# Reviewing a nanobody against a DUF3892 protein

Target, a DUF3892 domain-containing protein from Cytophagales: MARRQVKCTTKDSMKEVTHVGGQDNYGIRFYESEPDAIHHIENGIHTYFTYADGHQAEVNVVIINGRKHLRTSSDGTTRNNLSKLPDC

Starting nanobody: QVQLQESGGGLVQAGGSLRLSCAASGRTFSLYIMGWFRKAPGKEREFVAAINVIGDKTYYADSVKGRFAFSRDNAKNTVYLQMNSLKPEDTAVYYCVASFGFNSESRDSKDYDYWGQGTQVTVSS

Predicted complex (target, then binder):
């Protein structure tokens, strides 16, 4: 199990996150699809967080309109702080 | 692991154009951000350009913006730097660089893990 800081995201033309990238607590860089990250979270394989302005936010799986998405703990259903991260 | 090989450098008169190429070998080229740095005599290495993983956003140093165009061809594992309106101050060794799982907007040379050997560009007045 690694604790992964998400530092960048790839977005599609609708501004939805398709991939997450960053570095884990062992210094290992990662880049993976949103479905793979969802799988890792739901099965307790990895935990993911963002860090900005001295604050961490956990990345969780949420259901919006019947589909699974990644969102930070501060996002609720209407915000998407992951999509505002720099492009990978 | 990725290995980078630049080509296309040479001597050109001011106002001219060159196209640099960087061929990548190794697996997963399509997962890397790519960039260019340059080193002129008596100066520190300078960020020139970067391109994100999917190739739809490019970032340029102010000194080259509007004159240089960076593109990638993931099917050919190659990136290109089209350099137009060249000036003597563009004279430098140009290095192709790559990184994995990182912010493509970064201009810090320490954020790029893989470096080519460099290709010389000389712009005469």

The site comprises target strand residues K7, C8, T10, G22, Q23, R29, F30 and Y31, and loop residues P86, D87 and C88. Initially, the binder's CDR1 and CDR2 meet target Y31, D87 and C88, while CDR3 reaches from G22 and R29 to D87.

All structures and binding effects here are computed; none are measured. Numbering is sequential along each chain and follows no antibody scheme. Each round mutates the template, the best binder so far.

## Round 1: V53A and F100D

Per the model, V53A with F100D probably lowers affinity sharply. In the template, V53 in CDR2 lies against target Y31 and C88, and F100 in CDR3 covers target R29, F30 and Y31. The variant has no reliable pose. Both mutations remove nonpolar surface, a plausible cause, though their effects cannot be separated.

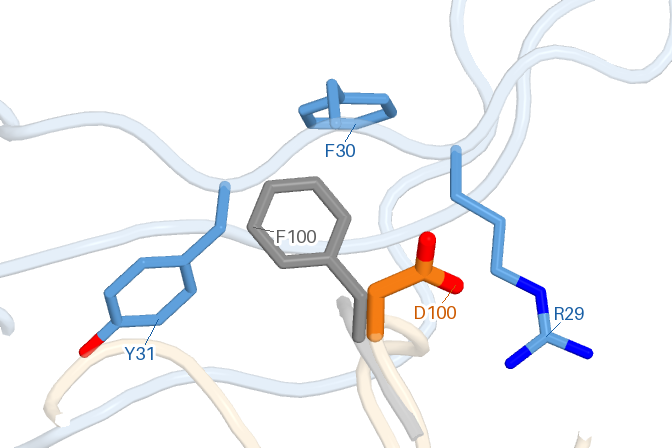
F100D near target R29, F30 and Y31, with the old side chain gray, the new one orange and the target blue. Here and below, any dashes link polar atoms that lie close in one sampled model; the discussion ignores those that don't recur across predictions.

## Round 2: F100Y and G101S

Provided F100Y and G101S are present, the binder's hold is predicted to loosen. Y100 keeps the contact with target R29 but loses F30 and Y31. S101 only grazes R29 and lacks glycine's backbone hydrogen bond to target G22. Either addition may crowd this stretch of CDR3.

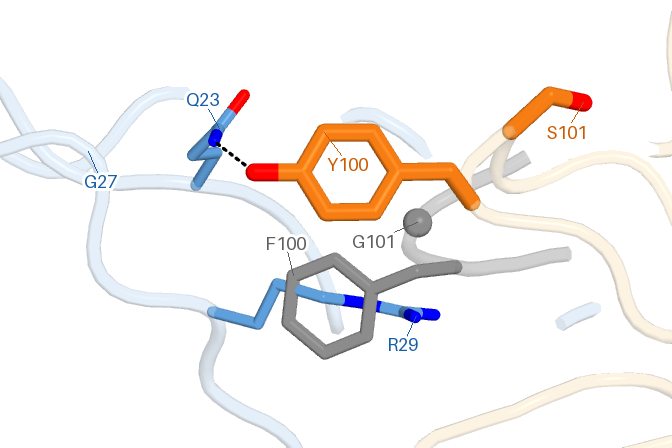
G101S and F100Y with target Q23, G27 and R29.

## Round 3: G101L and E105L

Carrying G101L and E105L, the modelled complex appears far less stable than the template's, and its pose is uncertain. E105 only brushes target P86 and D87, whereas G101 bonds to the target backbone, making the glycine the likelier sensitive position.

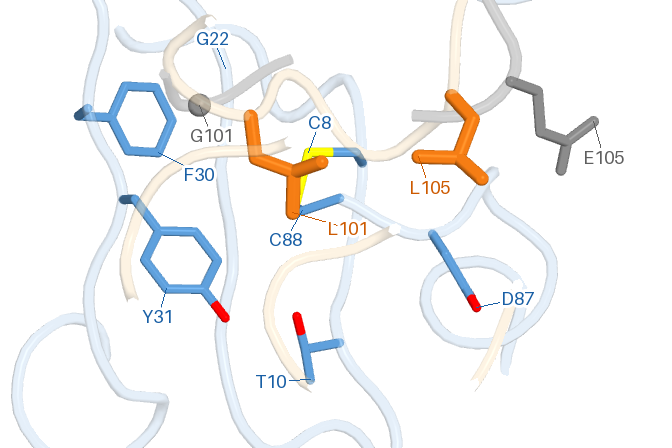
G101L and E105L with target residues including G22, F30 and D87.

## Round 4: G101L

Next comes G101L alone, and predicted affinity worsens, again without a dependable pose. Leucine is therefore unfavorable by itself, though the drop is smaller than with E105L. The close backbone approach to target G22 may leave no room for a side chain.

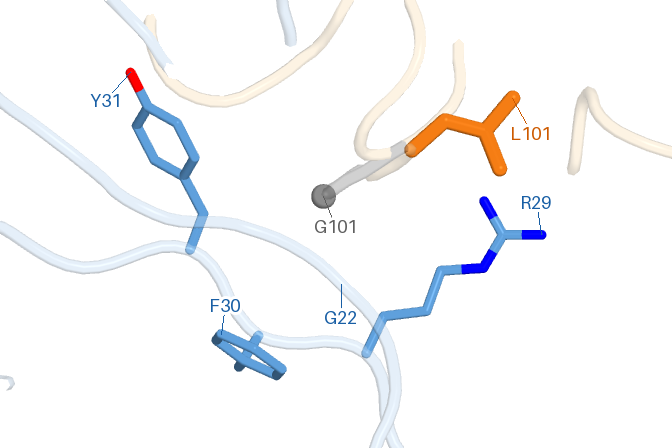
G101L with target G22, R29, F30 and Y31.

## Round 5: L31I and N103D

For the L31I and N103D variant, predicted binding is stronger than the template's. I31 in CDR1 still rests on target Y31, and D103 in CDR3 on target P86, while binder F100 loses its contact with Y31. Both mutations preserve size, and the contacts do not explain the gain. This variant becomes the template.

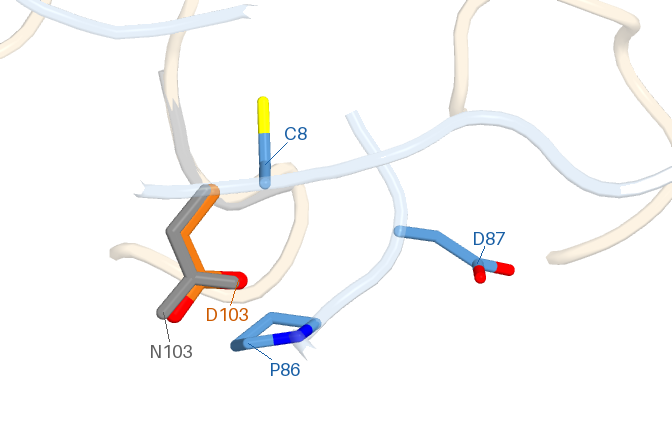
N103D with target C8, P86 and D87.

## Round 6: G101Q and D103Y

Consider G101Q with D103Y. Computed affinity falls far below the template's, and no convincing pose emerges. Larger residues replace both the glycine beside target G22 and the aspartate against target P86, so crowding is possible at either place.

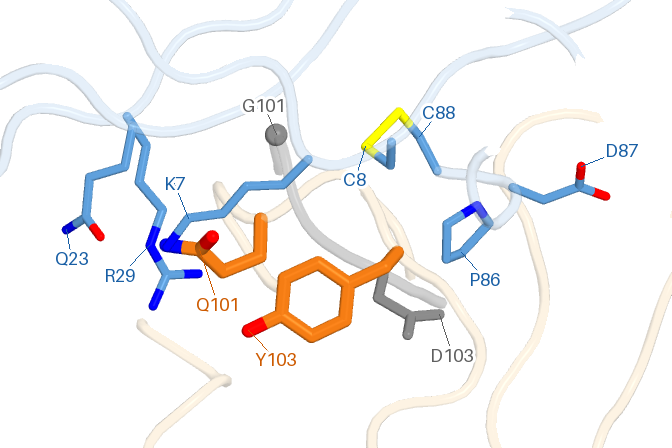
G101Q and D103Y with target residues including Q23, R29 and P86.

## Round 7: D113E

Per the model, D113E probably reduces affinity greatly. D113 in CDR3 forms a salt bridge with target R29, but the longer glutamate finds no lasting partner. Binder S99 loses its hydrogen bond to R29, and F100 leaves target F30. New contacts, from binder I54 to T10, G101 to R29 and F102 to K7, evidently do not compensate. Keeping the charge is not enough.

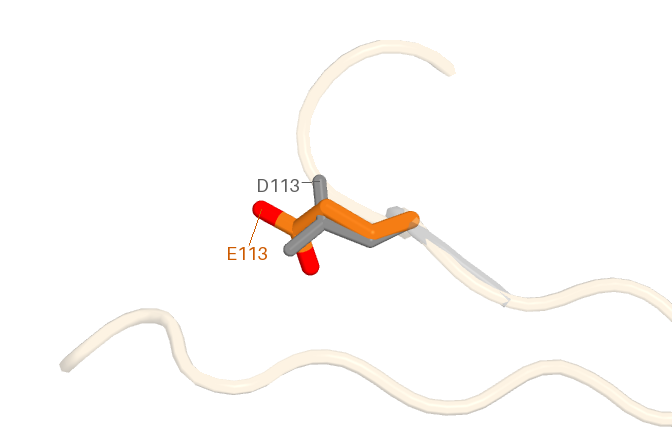
D113E, with no target residue close enough to draw.

## Round 8: F100D and S104M

With F100D and S104M in place, the binder's hold is expected to loosen greatly, and the pose is unresolved. The ring against target R29 and F30 is gone, as is the CDR3 serine that hydrogen-bonds to the backbone of target D87. Either loss could matter.

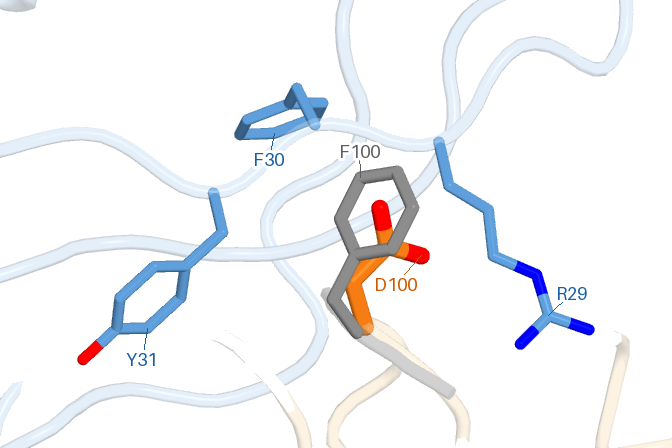
F100D with target R29, F30 and Y31.

## Round 9: I54A and F100H

Carrying I54A and F100H, the predicted complex appears more stable than the template's. I54 in CDR2 only skims target T10 and K11, and alanine makes no persistent contact. H100 keeps target R29 and F30, reaches Y31 and adds a backbone hydrogen bond to R29.

Binder D113 now also lies against R29, while F102 leaves it and N52 loses its hydrogen bond to target D87. The compact histidine ring may fit better, but neither mutation is tested alone. Both are carried forward.

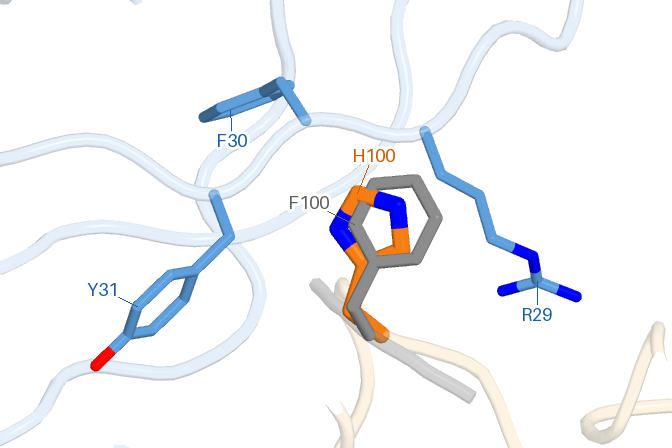
F100H with target R29, F30 and Y31.

## Round 10: G101L and S104G

G101L is paired here with S104G, and computed affinity worsens steeply, with no trustworthy pose. In this template G101 lightly touches target residues including G22, R29 and F30, suggesting a confined space. Glycine at 104 also removes a hydroxyl beside target D87 and may make the loop more flexible.

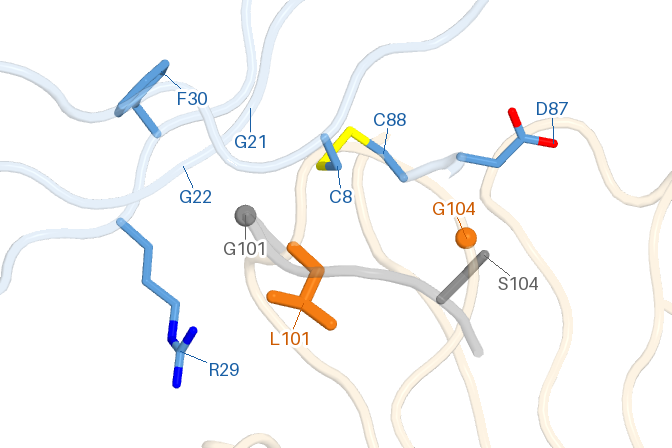
G101L and S104G with target residues including G22, R29 and D87.

## Round 11: S104T and D113L

For the S104T and D113L variant, predicted binding is much weaker than the template's, and its placement is uncertain. Threonine keeps a hydroxyl but adds a branch where serine meets the backbone of target D87. Leucine cannot form aspartate's salt bridge with target R29. Which mutation matters more is unknown.

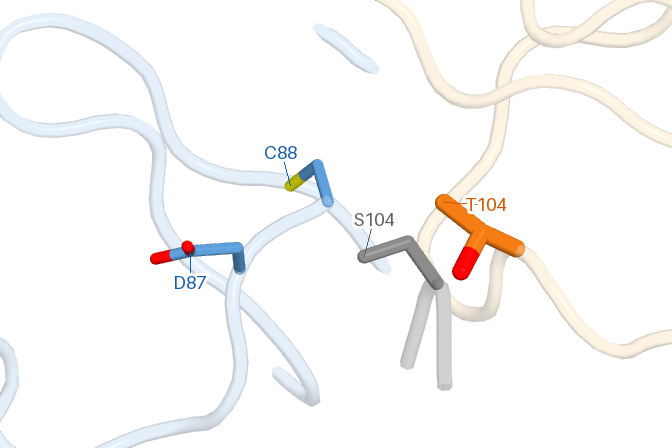
S104T with target D87 and C88.

## Round 12: D113G

Consider D113G. Relative to the template, predicted affinity is raised. The salt bridge to target R29 disappears and the pose shifts. CDR1 now engages R29, with binder I31 and Y32 lying against it and I31 adding a backbone hydrogen bond.

Binder S99 loses its bond to R29 and K57 its packing on target D87, while binder D56 moves away from D87's like charge. Removing the side chain may allow a fit that glutamate and leucine do not. This variant becomes the template.

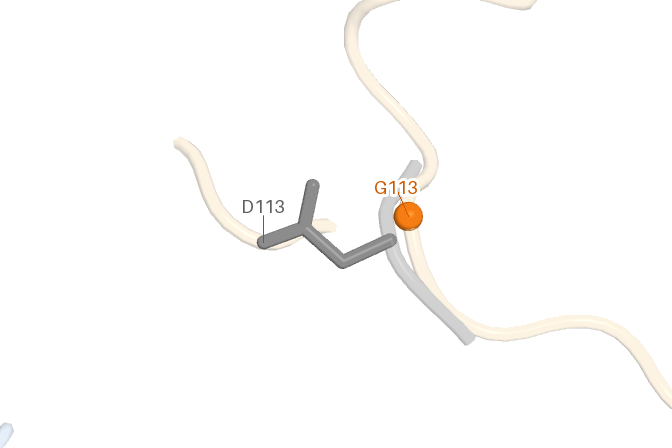
D113G, with no target residue within drawing range.

## Round 13: A54F and D103K

Per the model, A54F with D103K probably cuts affinity sharply, leaving no credible pose. A54 sits at the fringe of target T10 and Y31, where a ring may not fit. Lysine lengthens the side chain on target P86 and reverses its charge. Either could be responsible.

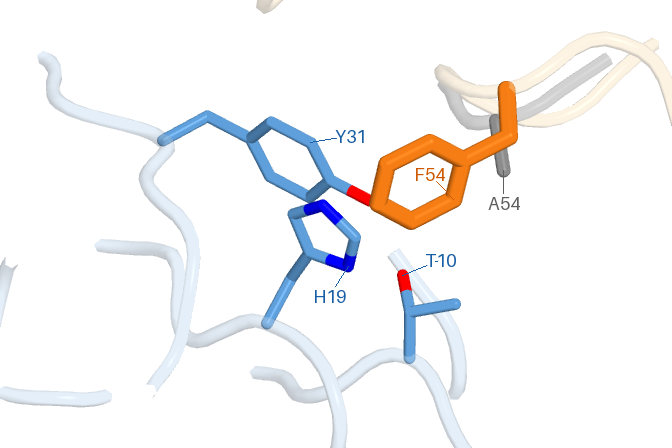
A54F with target T10, H19 and Y31.

## Round 14: F102Y and D103Y

Provided F102Y and D103Y are present, the binder's hold is predicted to loosen greatly, and the pose is in doubt. F102 in CDR3 nestles among target K7, C8, G22 and R29, where an added hydroxyl may be hard to accommodate. The second tyrosine adds bulk beside target P86.

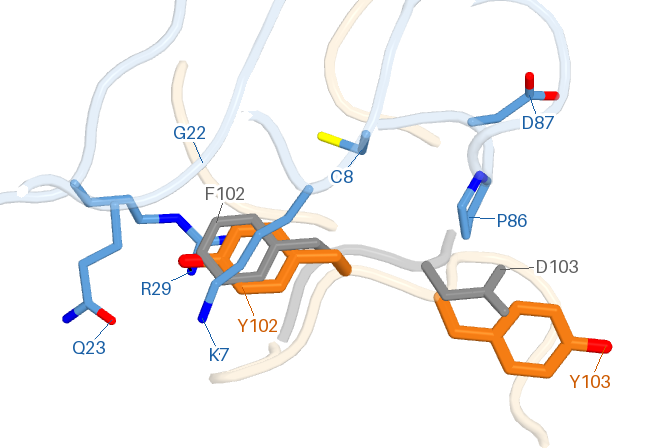
F102Y and D103Y with target residues including K7, G22, R29 and P86.

## Round 15: D103N

Carrying D103N, the modelled complex appears about as stable as the template's. Asparagine, the original residue, rests on target P86 just as aspartate does, so the charge seems dispensable here. This hints that L31I drove the gain in round 5, although the pose has since shifted. The template keeps D103.

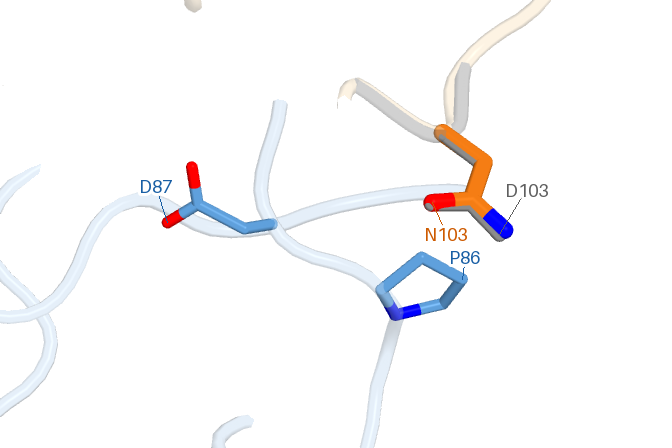
D103N with target P86 and D87.

## Round 16: F102Y and D103P

With F102Y and D103P, predicted affinity worsens greatly. Y102 retains target K7 and R29 but loses C8 and G22, while P103 touches target K7, C8 and P86. The pose shifts, undoing the CDR1 contacts with R29 and returning binder D56 to the like charge of target D87. Restored contacts from binder K57 to D87 and S99 to R29 do not offset this. Either the hydroxyl or proline's rigid backbone may reshape CDR3.

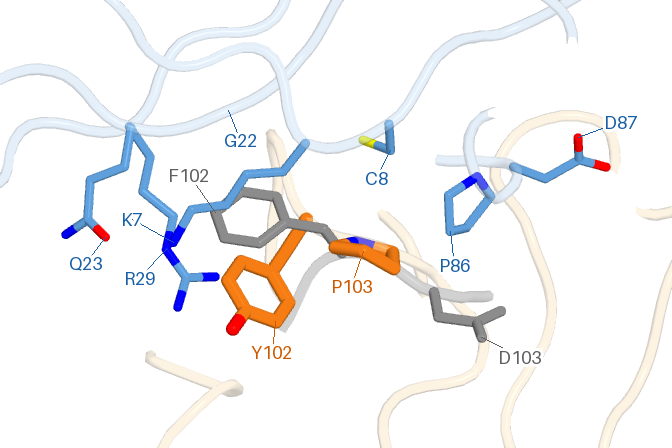
F102Y and D103P with target residues including K7, C8, R29 and P86.

## The resulting design

The best design comes from round 12 and carries L31I, I54A, F100H, N103D and D113G. Its predicted binding is far stronger than the starting nanobody's, and its interface is modelled with confidence.

Final sequence: QVQLQESGGGLVQAGGSLRLSCAASGRTFSIYIMGWFRKAPGKEREFVAAINVAGDKTYYADSVKGRFAFSRDNAKNTVYLQMNSLKPEDTAVYYCVASHGFDSESRDSKDYGYWGQGTQVTVSS

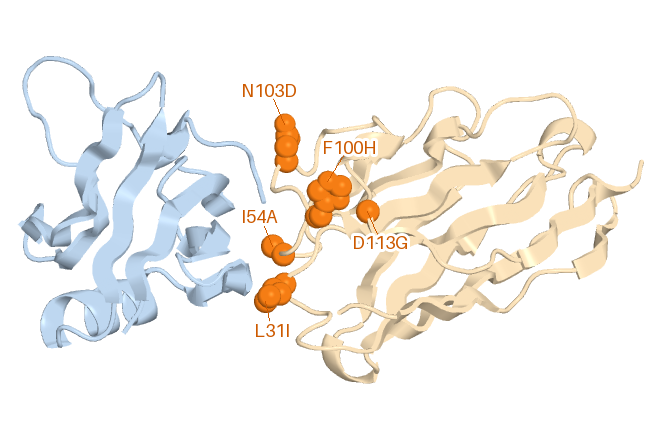
The final complex, with the target pale blue, the binder pale orange and the mutated side chains as orange spheres.

## What this target wants

The predictions favor surrounding target R29 with packing and backbone hydrogen bonds, supplied by binder I31, Y32, G101 and F102. Glycine at 113 is preferred even though it forgoes a salt bridge. Nonpolar side chains cover the neighboring surface: binder I31 and V53 meet target Y31, I33 and V53 meet C88, and F102 reaches K7, C8 and G22.

Target D87 takes polar partners, namely hydrogen bonds from binder N52 and S104 and a salt bridge from K57. Position 103 accepts aspartate or asparagine against target P86. Alanine at 54 and histidine at 100 are favored as a pair, although H100 is not among the final pose's main contacts.

The predictions argue most directly against leucine at 101 and glutamate at 113, each unfavorable alone. Other replacements of G101, any replacement of S104, aspartate at 100, tyrosine at 102, and bulky residues or proline at 103 also warrant caution, though that evidence comes only from paired mutations.